# Exploring a nanobody interface with a RinA family activator

The target is a RinA family phage transcriptional activator from Trichococcus.

Target sequence: MKNYTRDYLKGVLREYPSLEKEIHKRRESILNPDSMRVDENTGGIRGSEVGRPTEAVAVKIMDDEGINNLLMHKNAIEITLSQFNKDVQNVVKLRYFEQLCQADVSEQLGLTVAAIRVSENAFLNRLARKLKLMG

Starting nanobody, numbered sequentially like the target: EVQLVESGGGLVQAGGSLGLSCSASGLNVLIAKSGWYRQAPGKQREFVARISRVDNANYADTVKGRFTISRDNAKNTVYLQMNSLKPEDTAVYYCSSEDASNIEYWGQGTLVTVSS

Modelled complex:
């Protein structure tokens, strides 16, 4: 695996905890379309809402490419985690979700730094294949 | 939508055992921090047990050695095994889980009654 792919995937893992927050923000932005000035000025139900704006909004959420891309990364990380044993899972959680250094992870898990590096590399290689980043 | 549903509560004699379950939907228990809290009538809700994302468990002093928190990631479920139950353990038990974004969710609770 090339160094720039490794660095990219490490960044994706570090941002994993914020993926759920970002997905929520994007869904809320679509559900509450403050750009619709008529709705902002009334505070009440209008006849235009009876014209199926809720159905159109639901379809827009399902088709949003930004949300779908965030979900793809989130799901790939979670599926990849489930394919490894507990030690690899805990290494990834502490190294990237909690952002601890390898020495601190070694102390917490009772693993050598060498074993931690092997676990990280195995996970990153599998995640790259899941995201189709390796040919 | 995230939902946590507790089950397994009931009436049990002092000295007995009871297992509680917390089934999650819309939240992945694998990456969550989860816990159990309880509230006896007329009292404030109190901490019982917590399990970290890496399965480190912490317990209130009043239950340490008697209660065990665990999870089954395949079933997306958190458990509380309660042994050597005392009348003082009588309470409504609540499951909580915190997702990767630190948003906390709560169940509706399950009643445990320990008769003397």
């Amino acid at each position: 695996m090339k160094n720039y792919t490794r660095d990219y995937l490490k960044g994706v893992l570090r941002e994993y905890p914020s993926l759920e927050k970002e997905i929520h923000k994007r869904r809320e932005s679509i559900l509450n379309p403050d750009s619709m000035r008529v709705d902002e000025n009334t505070g009440g139900i209008r006849g235009s809402e009876v014209g199926r704006p809720t159905e159109a909004v639901a379809v827009k959420i399902m088709d949003d490419e930004g949300i779908n891309n965030l979900l793809m990364h989130k799901n790939a990380i979670e599926i990849t985690l489930s394919q490894f044993n507990k030690d690899v899972q805990n290494v990834v959680k502490l190294r990237y979700f909690e952002q601890l250094c390898q020495a601190d992870v070694s102390e917490q898990l009772g693993l050598t730094v060498a074993a931690i590096r092997v676990s990280e590399n195995a996970f990153l290689n599998r995640l790259a294949r899941k995201l189709k980043l390796m040919g | 939508e995230v939902q946590l549903v507790e089950s397994g509560g009931g009436l049990v004699q002092a000295g007995g055992s009871l297992g509680l379950s917390c089934s999650a939907s819309g939240l992945n228990v694998l990456i969550a921090k989860s816990g159990w809290y309880r509230q006896a009538p007329g009292k404030q809700r109190e901490f019982v047990a917590r399990i970290s994302r890496v399965d480190n468990a912490n317990y209130a002093d009043t239950v340490k050695g008697r209660f065990t928190i665990s999870r089954d990631n395949a079933k997306n479920t958190v458990y509380l095994q309660m042994n050597s139950l005392k009348p003082e353990d009588t309470a409504v038990y609540y499951c909580s889980s915190e997702d990767a974004s630190n948003i906390e969710y709560w169940g509706q609770g399950t009643l445990v009654t320990v008769s003397s």

All structures and binding outcomes described here are computed by a model, and none is measured.

## A100L

Q: The binder's A100, in CDR3, rests against target Y16. What does a longer leucine do here?

A: Predicted affinity is essentially unchanged, so the starting design remains the reference. L100 keeps target Y16 and reaches F97, and binder I31 also meets Y16. However, hydrogen bonds from binder N28 to target E78 and from binder S101 to the backbone of target P17 disappear, which may cancel the gain.

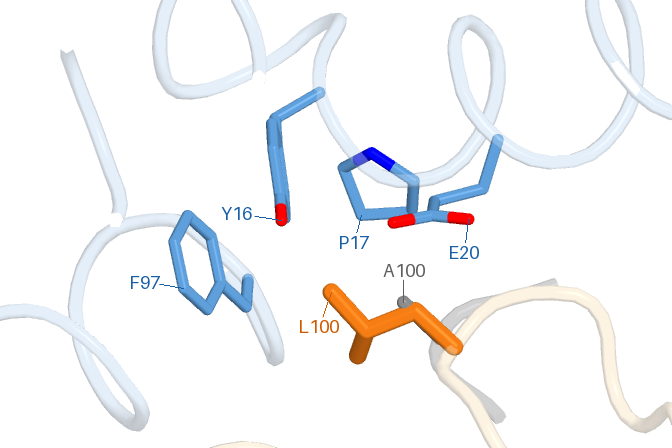
A100L is shown with the old side chain in gray, the new one in orange, and target Y16, P17, E20 and F97 in blue. Each close-up shows one of several predicted models, with close polar atoms joined by dashes; only those that persist from model to model count as bonds in the text.

## R53G and V54A

Q: In CDR2, R53 forms a salt bridge with target E98 and hydrogen-bonds through its backbone to target K93, while V54 lies against target N90, K93 and L94. What if they shrink to glycine and alanine?

A: The mutant comes out far behind in the prediction and is dropped. It has no reliable placement on the target. Lost side-chain contacts and a floppier loop are plausible causes, but the two substitutions cannot be judged separately.

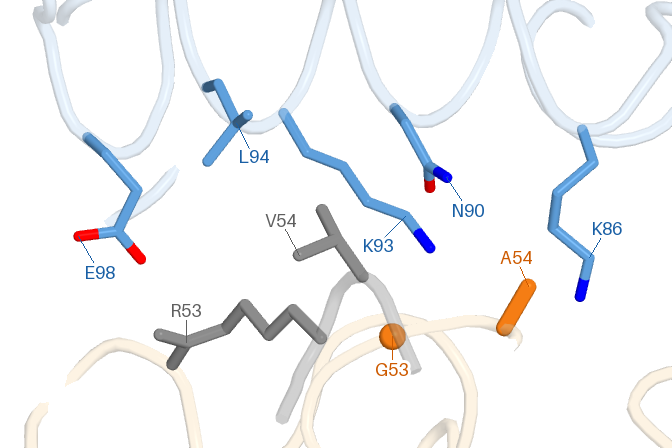
R53G and V54A are overlaid on the reference pose beside target K86, N90, K93, L94 and E98.

## I103F

Q: I103 in CDR3 has no consistent contact with the target. Does an aromatic phenylalanine make a difference?

A: It is predicted to strengthen binding, and this mutant becomes the reference. F103 makes no consistent contact either. Nearby, binder S101 trades its side-chain hydrogen bonds to the backbone of target P17 and K21 for a backbone-to-backbone bond with P17. The loop may settle differently, but the contacts do not clearly explain the gain.

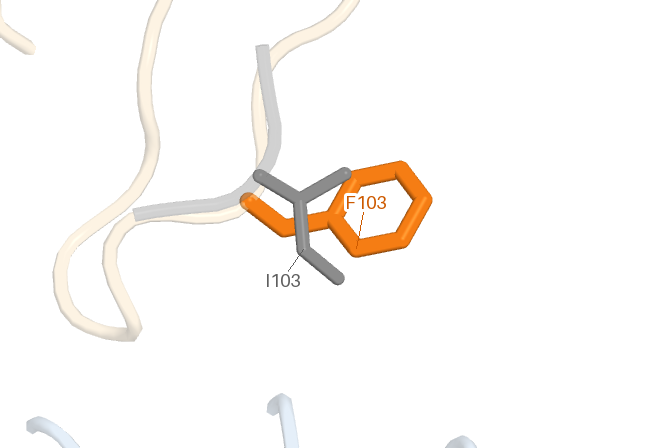
I103F is shown with no target residue near enough to draw.

## V54I

Q: V54 in CDR2 now sits against target N90 and L94. What comes of adding one carbon to make isoleucine?

A: The prediction stays about level, and the reference keeps valine. I54 touches the same target residues, while binder S101 loses its backbone bond to target P17. The site appears to have room for the extra carbon without rewarding it here.

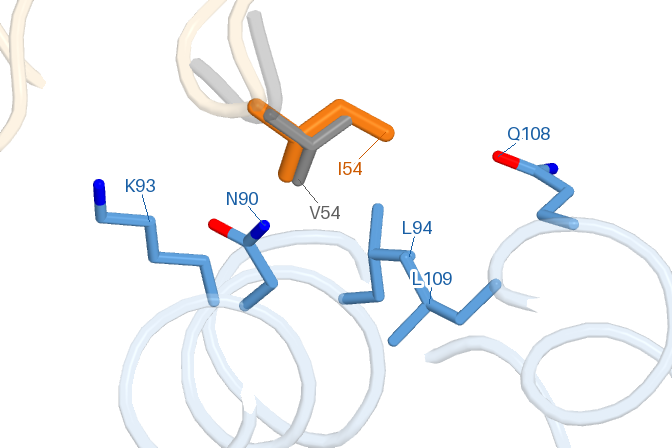
V54I appears among target N90, K93, L94, Q108 and L109.

## N28Y and Y105F

Q: N28 in CDR1 touches and hydrogen-bonds to target E78, and Y105 in CDR3 only grazes target H24. How does the binder fare with tyrosine at 28 and phenylalanine at 105?

A: Predicted affinity falls sharply, and neither substitution is kept. The model cannot place this mutant with confidence. A bulky ring may be unable to reproduce the short amide's bond to target E78, though removing the hydroxyl at binder position 105 could also matter.

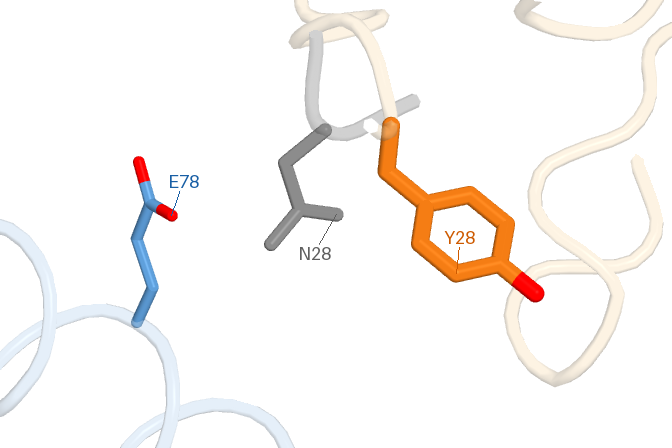
N28Y is overlaid on the reference pose next to target E78.

## D55Y and A100V

Q: D55 in CDR2 pairs its negative charge with target K86, and A100 in CDR3 touches target Y16 and P17. What happens when they become tyrosine and valine?

A: The pair is predicted to weaken binding greatly, so the reference stands. No dependable bound structure emerges. Since position 100 accepts leucine in the starting design, the lost salt bridge is the likelier cause, although valine branches closer to the backbone and is not tested alone.

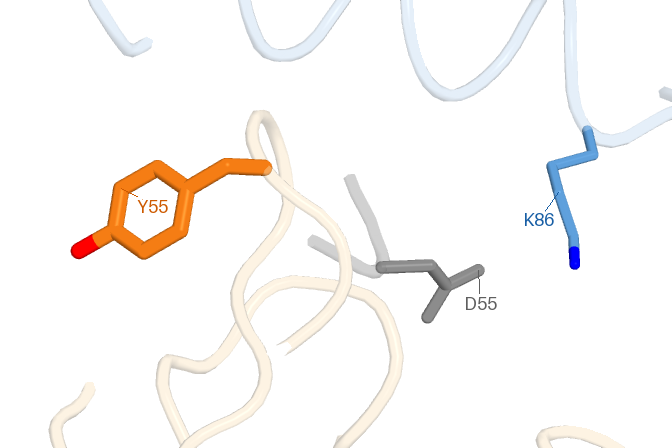
D55Y is overlaid on the reference pose next to target K86.

## D99K

Q: D99 in CDR3 lies close to target E20, and both are negatively charged. What does a positive lysine do in its place?

A: The mutant comes out behind in the prediction and is set aside. Its position on the target is uncertain, so contacts cannot explain the result. Lysine should remove the repulsion, but it may be too long for the site or be repelled by nearby target K74.

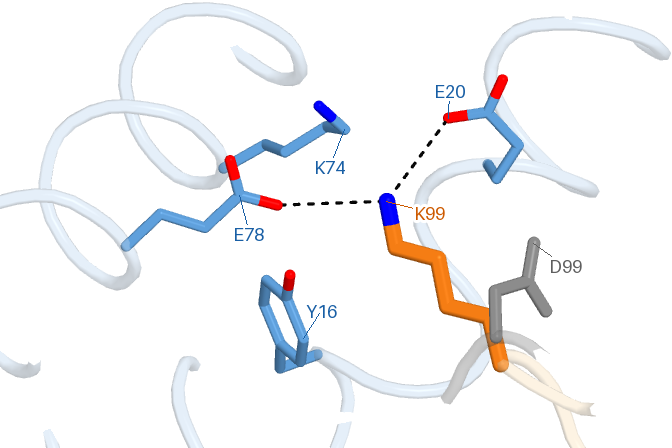
D99K is shown with target Y16, E20, K74 and E78.

## N28K and V54F

Q: N28 in CDR1 hydrogen-bonds to target E78, and V54 in CDR2 leans on target N90 and L94. What follows from lysine at 28 and phenylalanine at 54?

A: A large fall in predicted affinity follows, and the reference is unchanged. The model finds no convincing way to seat the mutant. Lysine could in principle pair with target E78, but its reach may be unsuitable, or the ring at 54 may crowd the target helix. Either substitution could be responsible.

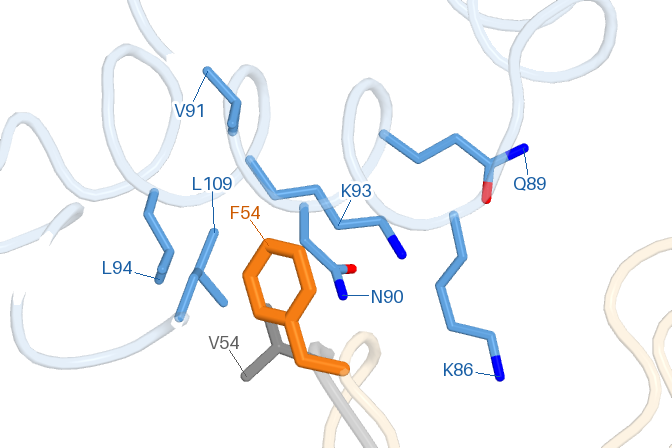
V54F is overlaid on the reference pose among target residues including N90, K93 and L94.

## I31F

Q: I31 in CDR1 lightly brushes target Y16, E78, L81, K93 and F97. How does a larger phenylalanine suit these surroundings?

A: It is predicted to weaken binding severely and is discarded. The bound arrangement becomes uncertain. Light contact with many neighbours may mean that the side chain is already enclosed, leaving too little room for a rigid ring.

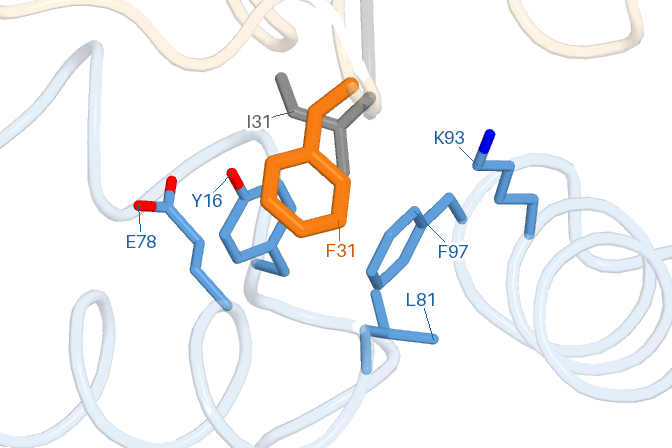
I31F is shown amid target Y16, E78, L81, K93 and F97.

## R53I and D99T

Q: In the current reference, R53 in CDR2 offers only its backbone hydrogen bond to target K93, and D99 in CDR3 still faces the like charge of target E20. What if they become isoleucine and threonine?

A: Predicted affinity rises, and both substitutions enter the reference. I53 keeps the backbone bond and lies against target K93 and E98, while T99 touches and hydrogen-bonds to target E20. Binder S101 regains its bonds to the backbone of target P17 and K21, and binder F103 now meets E20. Replacing a repelled carboxylate with a small hydrogen-bond donor probably helps, as may the packing at 53, but neither is isolated.

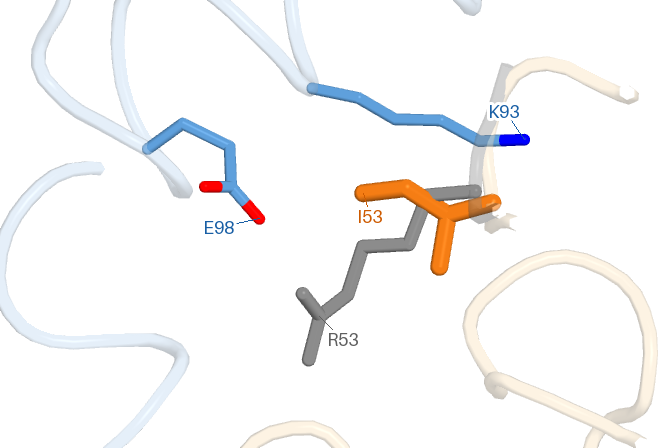
R53I is shown beside target K93 and E98.

## I53A and F103V

Q: I53 in CDR2 contacts target K93 and E98, and F103 in CDR3 now covers target E20, K21 and H24. What is the effect of trimming them to alanine and valine?

A: The prediction puts this mutant behind, so the larger residues stay. A53 retains only the backbone bond to target K93, V103 makes no lasting contact, and binder S101 loses its bond to the backbone of target P17. Reduced packing at one or both sites is the likely cost.

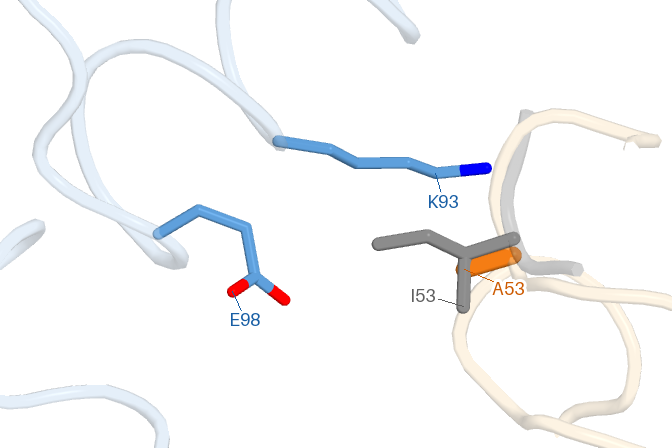
I53A is shown beside target K93 and E98.

## L30F and V54F

Q: L30 in CDR1 nestles against target L81, S82 and K93, with a backbone hydrogen bond to K93. V54 in CDR2 touches target N90 and L94. How does phenylalanine do at both positions?

A: Predicted affinity falls steeply, and the mutant is not kept. No trustworthy pose is found. Both mutants containing V54F fare very badly, which suggests that a ring is too bulky there, but each carries another substitution that could be to blame.

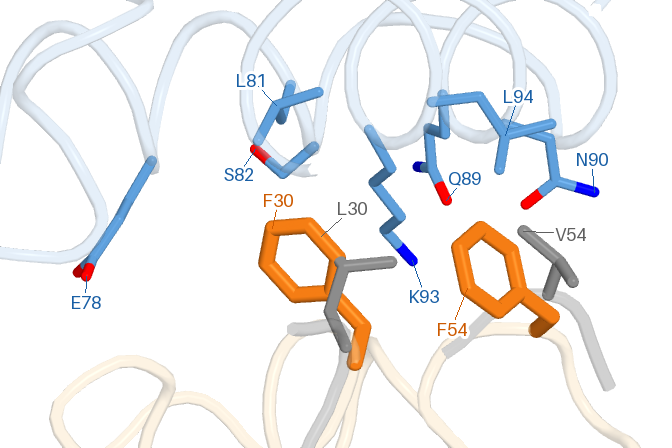
L30F and V54F appear with target E78, L81, S82, Q89, N90, K93 and L94.

## I31L

Q: I31 in CDR1 now rests on target Y16. Leucine has the same atoms but branches one carbon farther out. Does the swap matter?

A: Yes, the mutant comes out far behind in the prediction and is dropped. L31 touches target Y16, E78, L81 and F97, but binder L30 loses its packing against target L81 and S82. Leucine seems to gain its contacts by displacing its neighbour, so touching more residues need not mean a better fit.

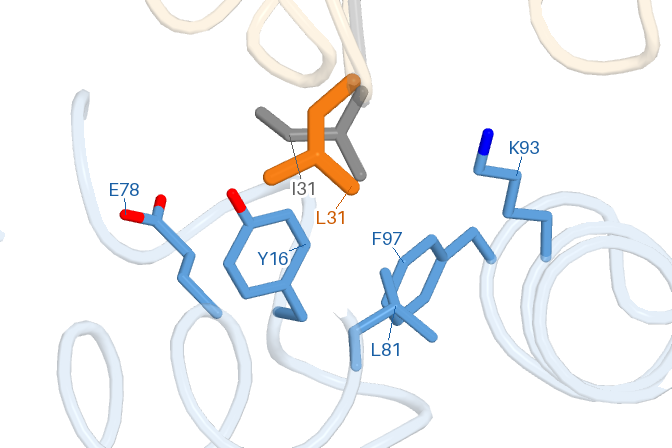
I31L is shown amid target Y16, E78, L81, K93 and F97.

## I31V

Q: Valine branches where isoleucine does but is one carbon smaller. What happens when it replaces the binder's I31 against target Y16?

A: This substitution is predicted to strengthen binding and joins the reference. V31 keeps target Y16 and adds E78, with no contacts lost elsewhere. Together with the phenylalanine and leucine results, this suggests a tight site that prefers little bulk far from the backbone.

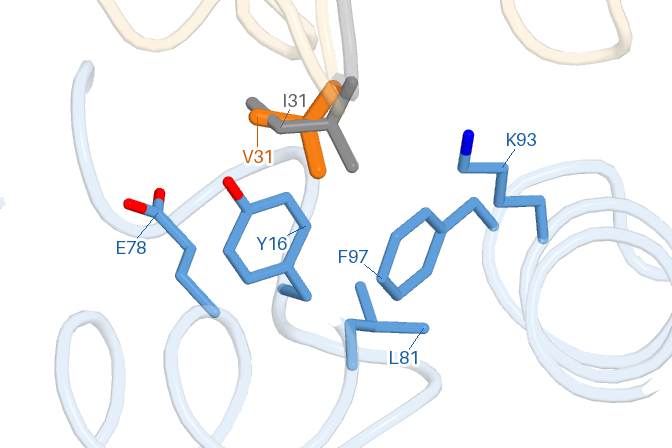
I31V is shown amid target Y16, E78, L81, K93 and F97.

## L30I and S101P

Q: L30 in CDR1 contacts target L81 and S82 and bonds through its backbone to K93. S101 in CDR3 hydrogen-bonds to the backbone of target P17 and K21 and touches E20 and K21. What do isoleucine at 30 and proline at 101 bring?

A: Predicted affinity falls, and neither is carried forward. I30 keeps leucine's contacts and adds target Q89, whereas P101 has no stable contact. Binder T99 also loses its packing on target E20, as does binder A100 on target Y16 and P17. The pattern points to proline, which cannot donate hydrogen bonds and constrains the loop, though it is not tested alone.

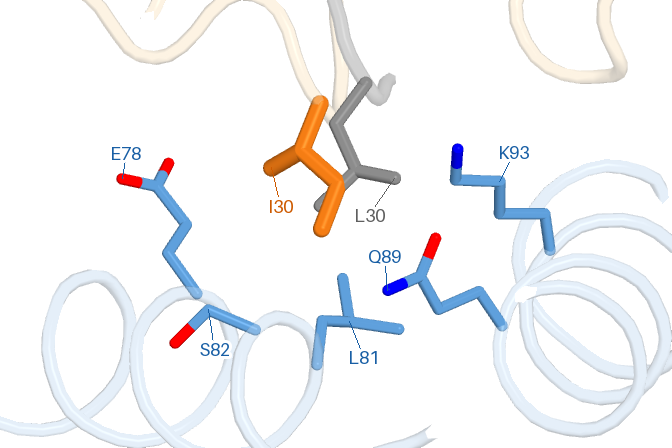
L30I is shown with target E78, L81, S82, Q89 and K93.

## V54I and A100L

Q: V54 in CDR2 sits against target N90, K93 and L94, and A100 in CDR3 against target Y16 and P17. What results from enlarging them together to isoleucine and leucine?

A: The mutant comes out ahead in the prediction and becomes the reference. I54 keeps valine's partners, and L100 extends to target F97, this time with no hydrogen bonds lost. Each substitution is neutral alone in an earlier reference, so the gain may depend on their combination or on the changes adopted since.

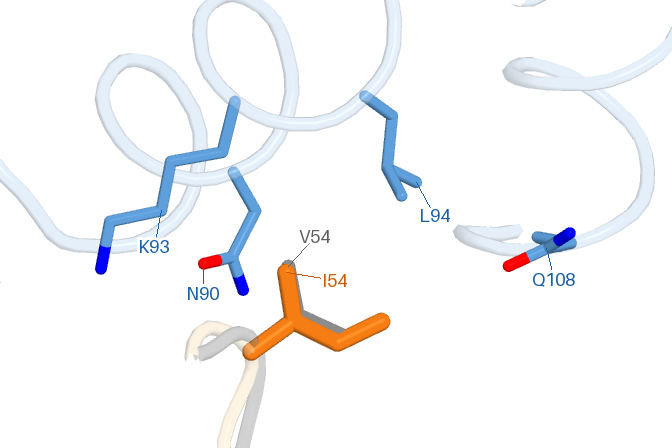
V54I appears among target N90, K93, L94 and Q108.

## V31K

Q: V31 in CDR1 touches target Y16 and the acidic E78. How does a positively charged lysine fare there?

A: Lysine is predicted to weaken binding greatly, so valine stays. The model cannot settle on a bound pose. Any attraction to target E78 is probably outweighed by forcing a long, charged side chain into a cramped, largely hydrophobic site.

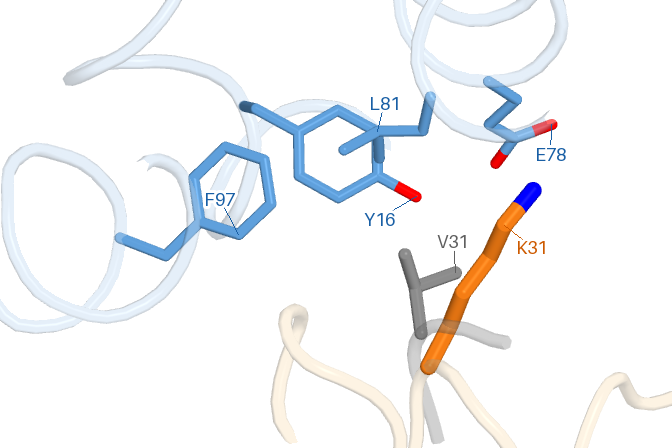
V31K is shown with target Y16, E78, L81 and F97.

## N102G

Q: N102 in CDR3 has no persistent contact with the target. What happens when glycine removes its side chain?

A: Predicted affinity holds about steady, and the reference keeps asparagine. G102 has no persistent contact either, which suggests that this side chain contributes little to the interface.

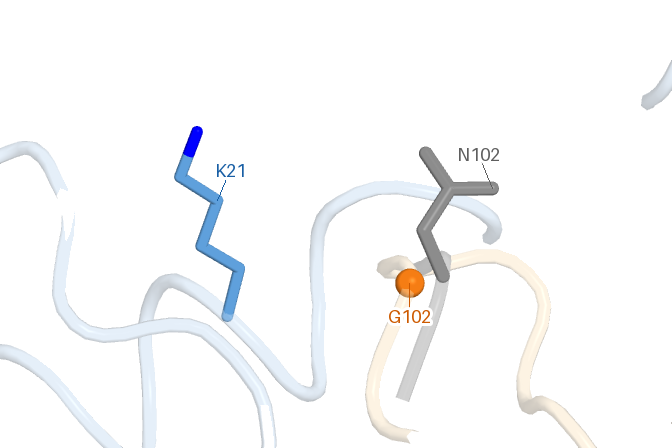
N102G is shown near target K21.

## The resulting design and what the target wants

The best design overall carries I31V, R53I, V54I, D99T, A100L and I103F. It comes out far ahead of the starting nanobody in the prediction, and its interface is modelled with confidence.

Final sequence: EVQLVESGGGLVQAGGSLGLSCSASGLNVLVAKSGWYRQAPGKQREFVARISIIDNANYADTVKGRFTISRDNAKNTVYLQMNSLKPEDTAVYYCSSETLSNFEYWGQGTLVTVSS

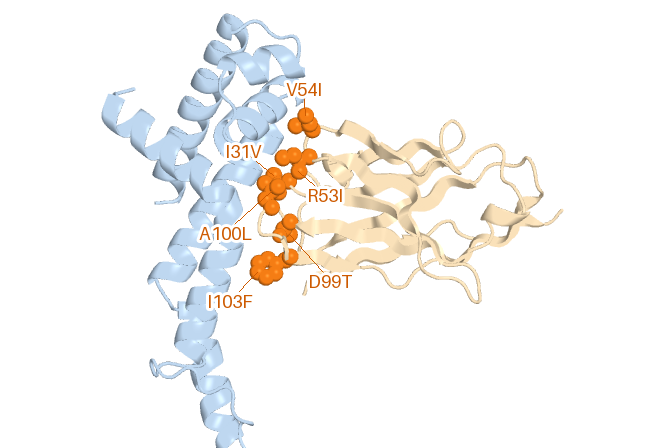
The whole final complex shows the target in pale blue, the binder in pale orange, and the side chains that differ from the start as orange spheres.

In CDR1, the predictions favor compact side chains. Binder N28 hydrogen-bonds to target E78, and binder L30 lies against target L81 and S82. Position 31 gives the clearest lesson because it is varied alone: valine beats isoleucine beside target Y16, while leucine, phenylalanine and lysine fall far behind.

In CDR2, they favor branched aliphatic residues at 53 and 54, against target N90, K93 and L94, with an acidic residue at 55 to pair with target K86.

In CDR3, they favor a small neutral donor at 99 for target E20, and leucine at 100 for target Y16, P17 and F97. Serine at 101 bonds to the target backbone, and phenylalanine at 103 covers target E20, K21 and H24. Position 102 appears tolerant.

The predictions argue against adding lysine merely because a target glutamate is near, as at binder positions 31 and 99. On the less direct evidence of paired substitutions, they also disfavor aromatic rings at 28, 30, 54 and 55, lysine at 28, proline at 101, and cutting back the side chains at 53, 54 and 103. Overall they favor snug hydrophobic packing that leaves the neighbouring hydrogen bonds and salt bridge in place.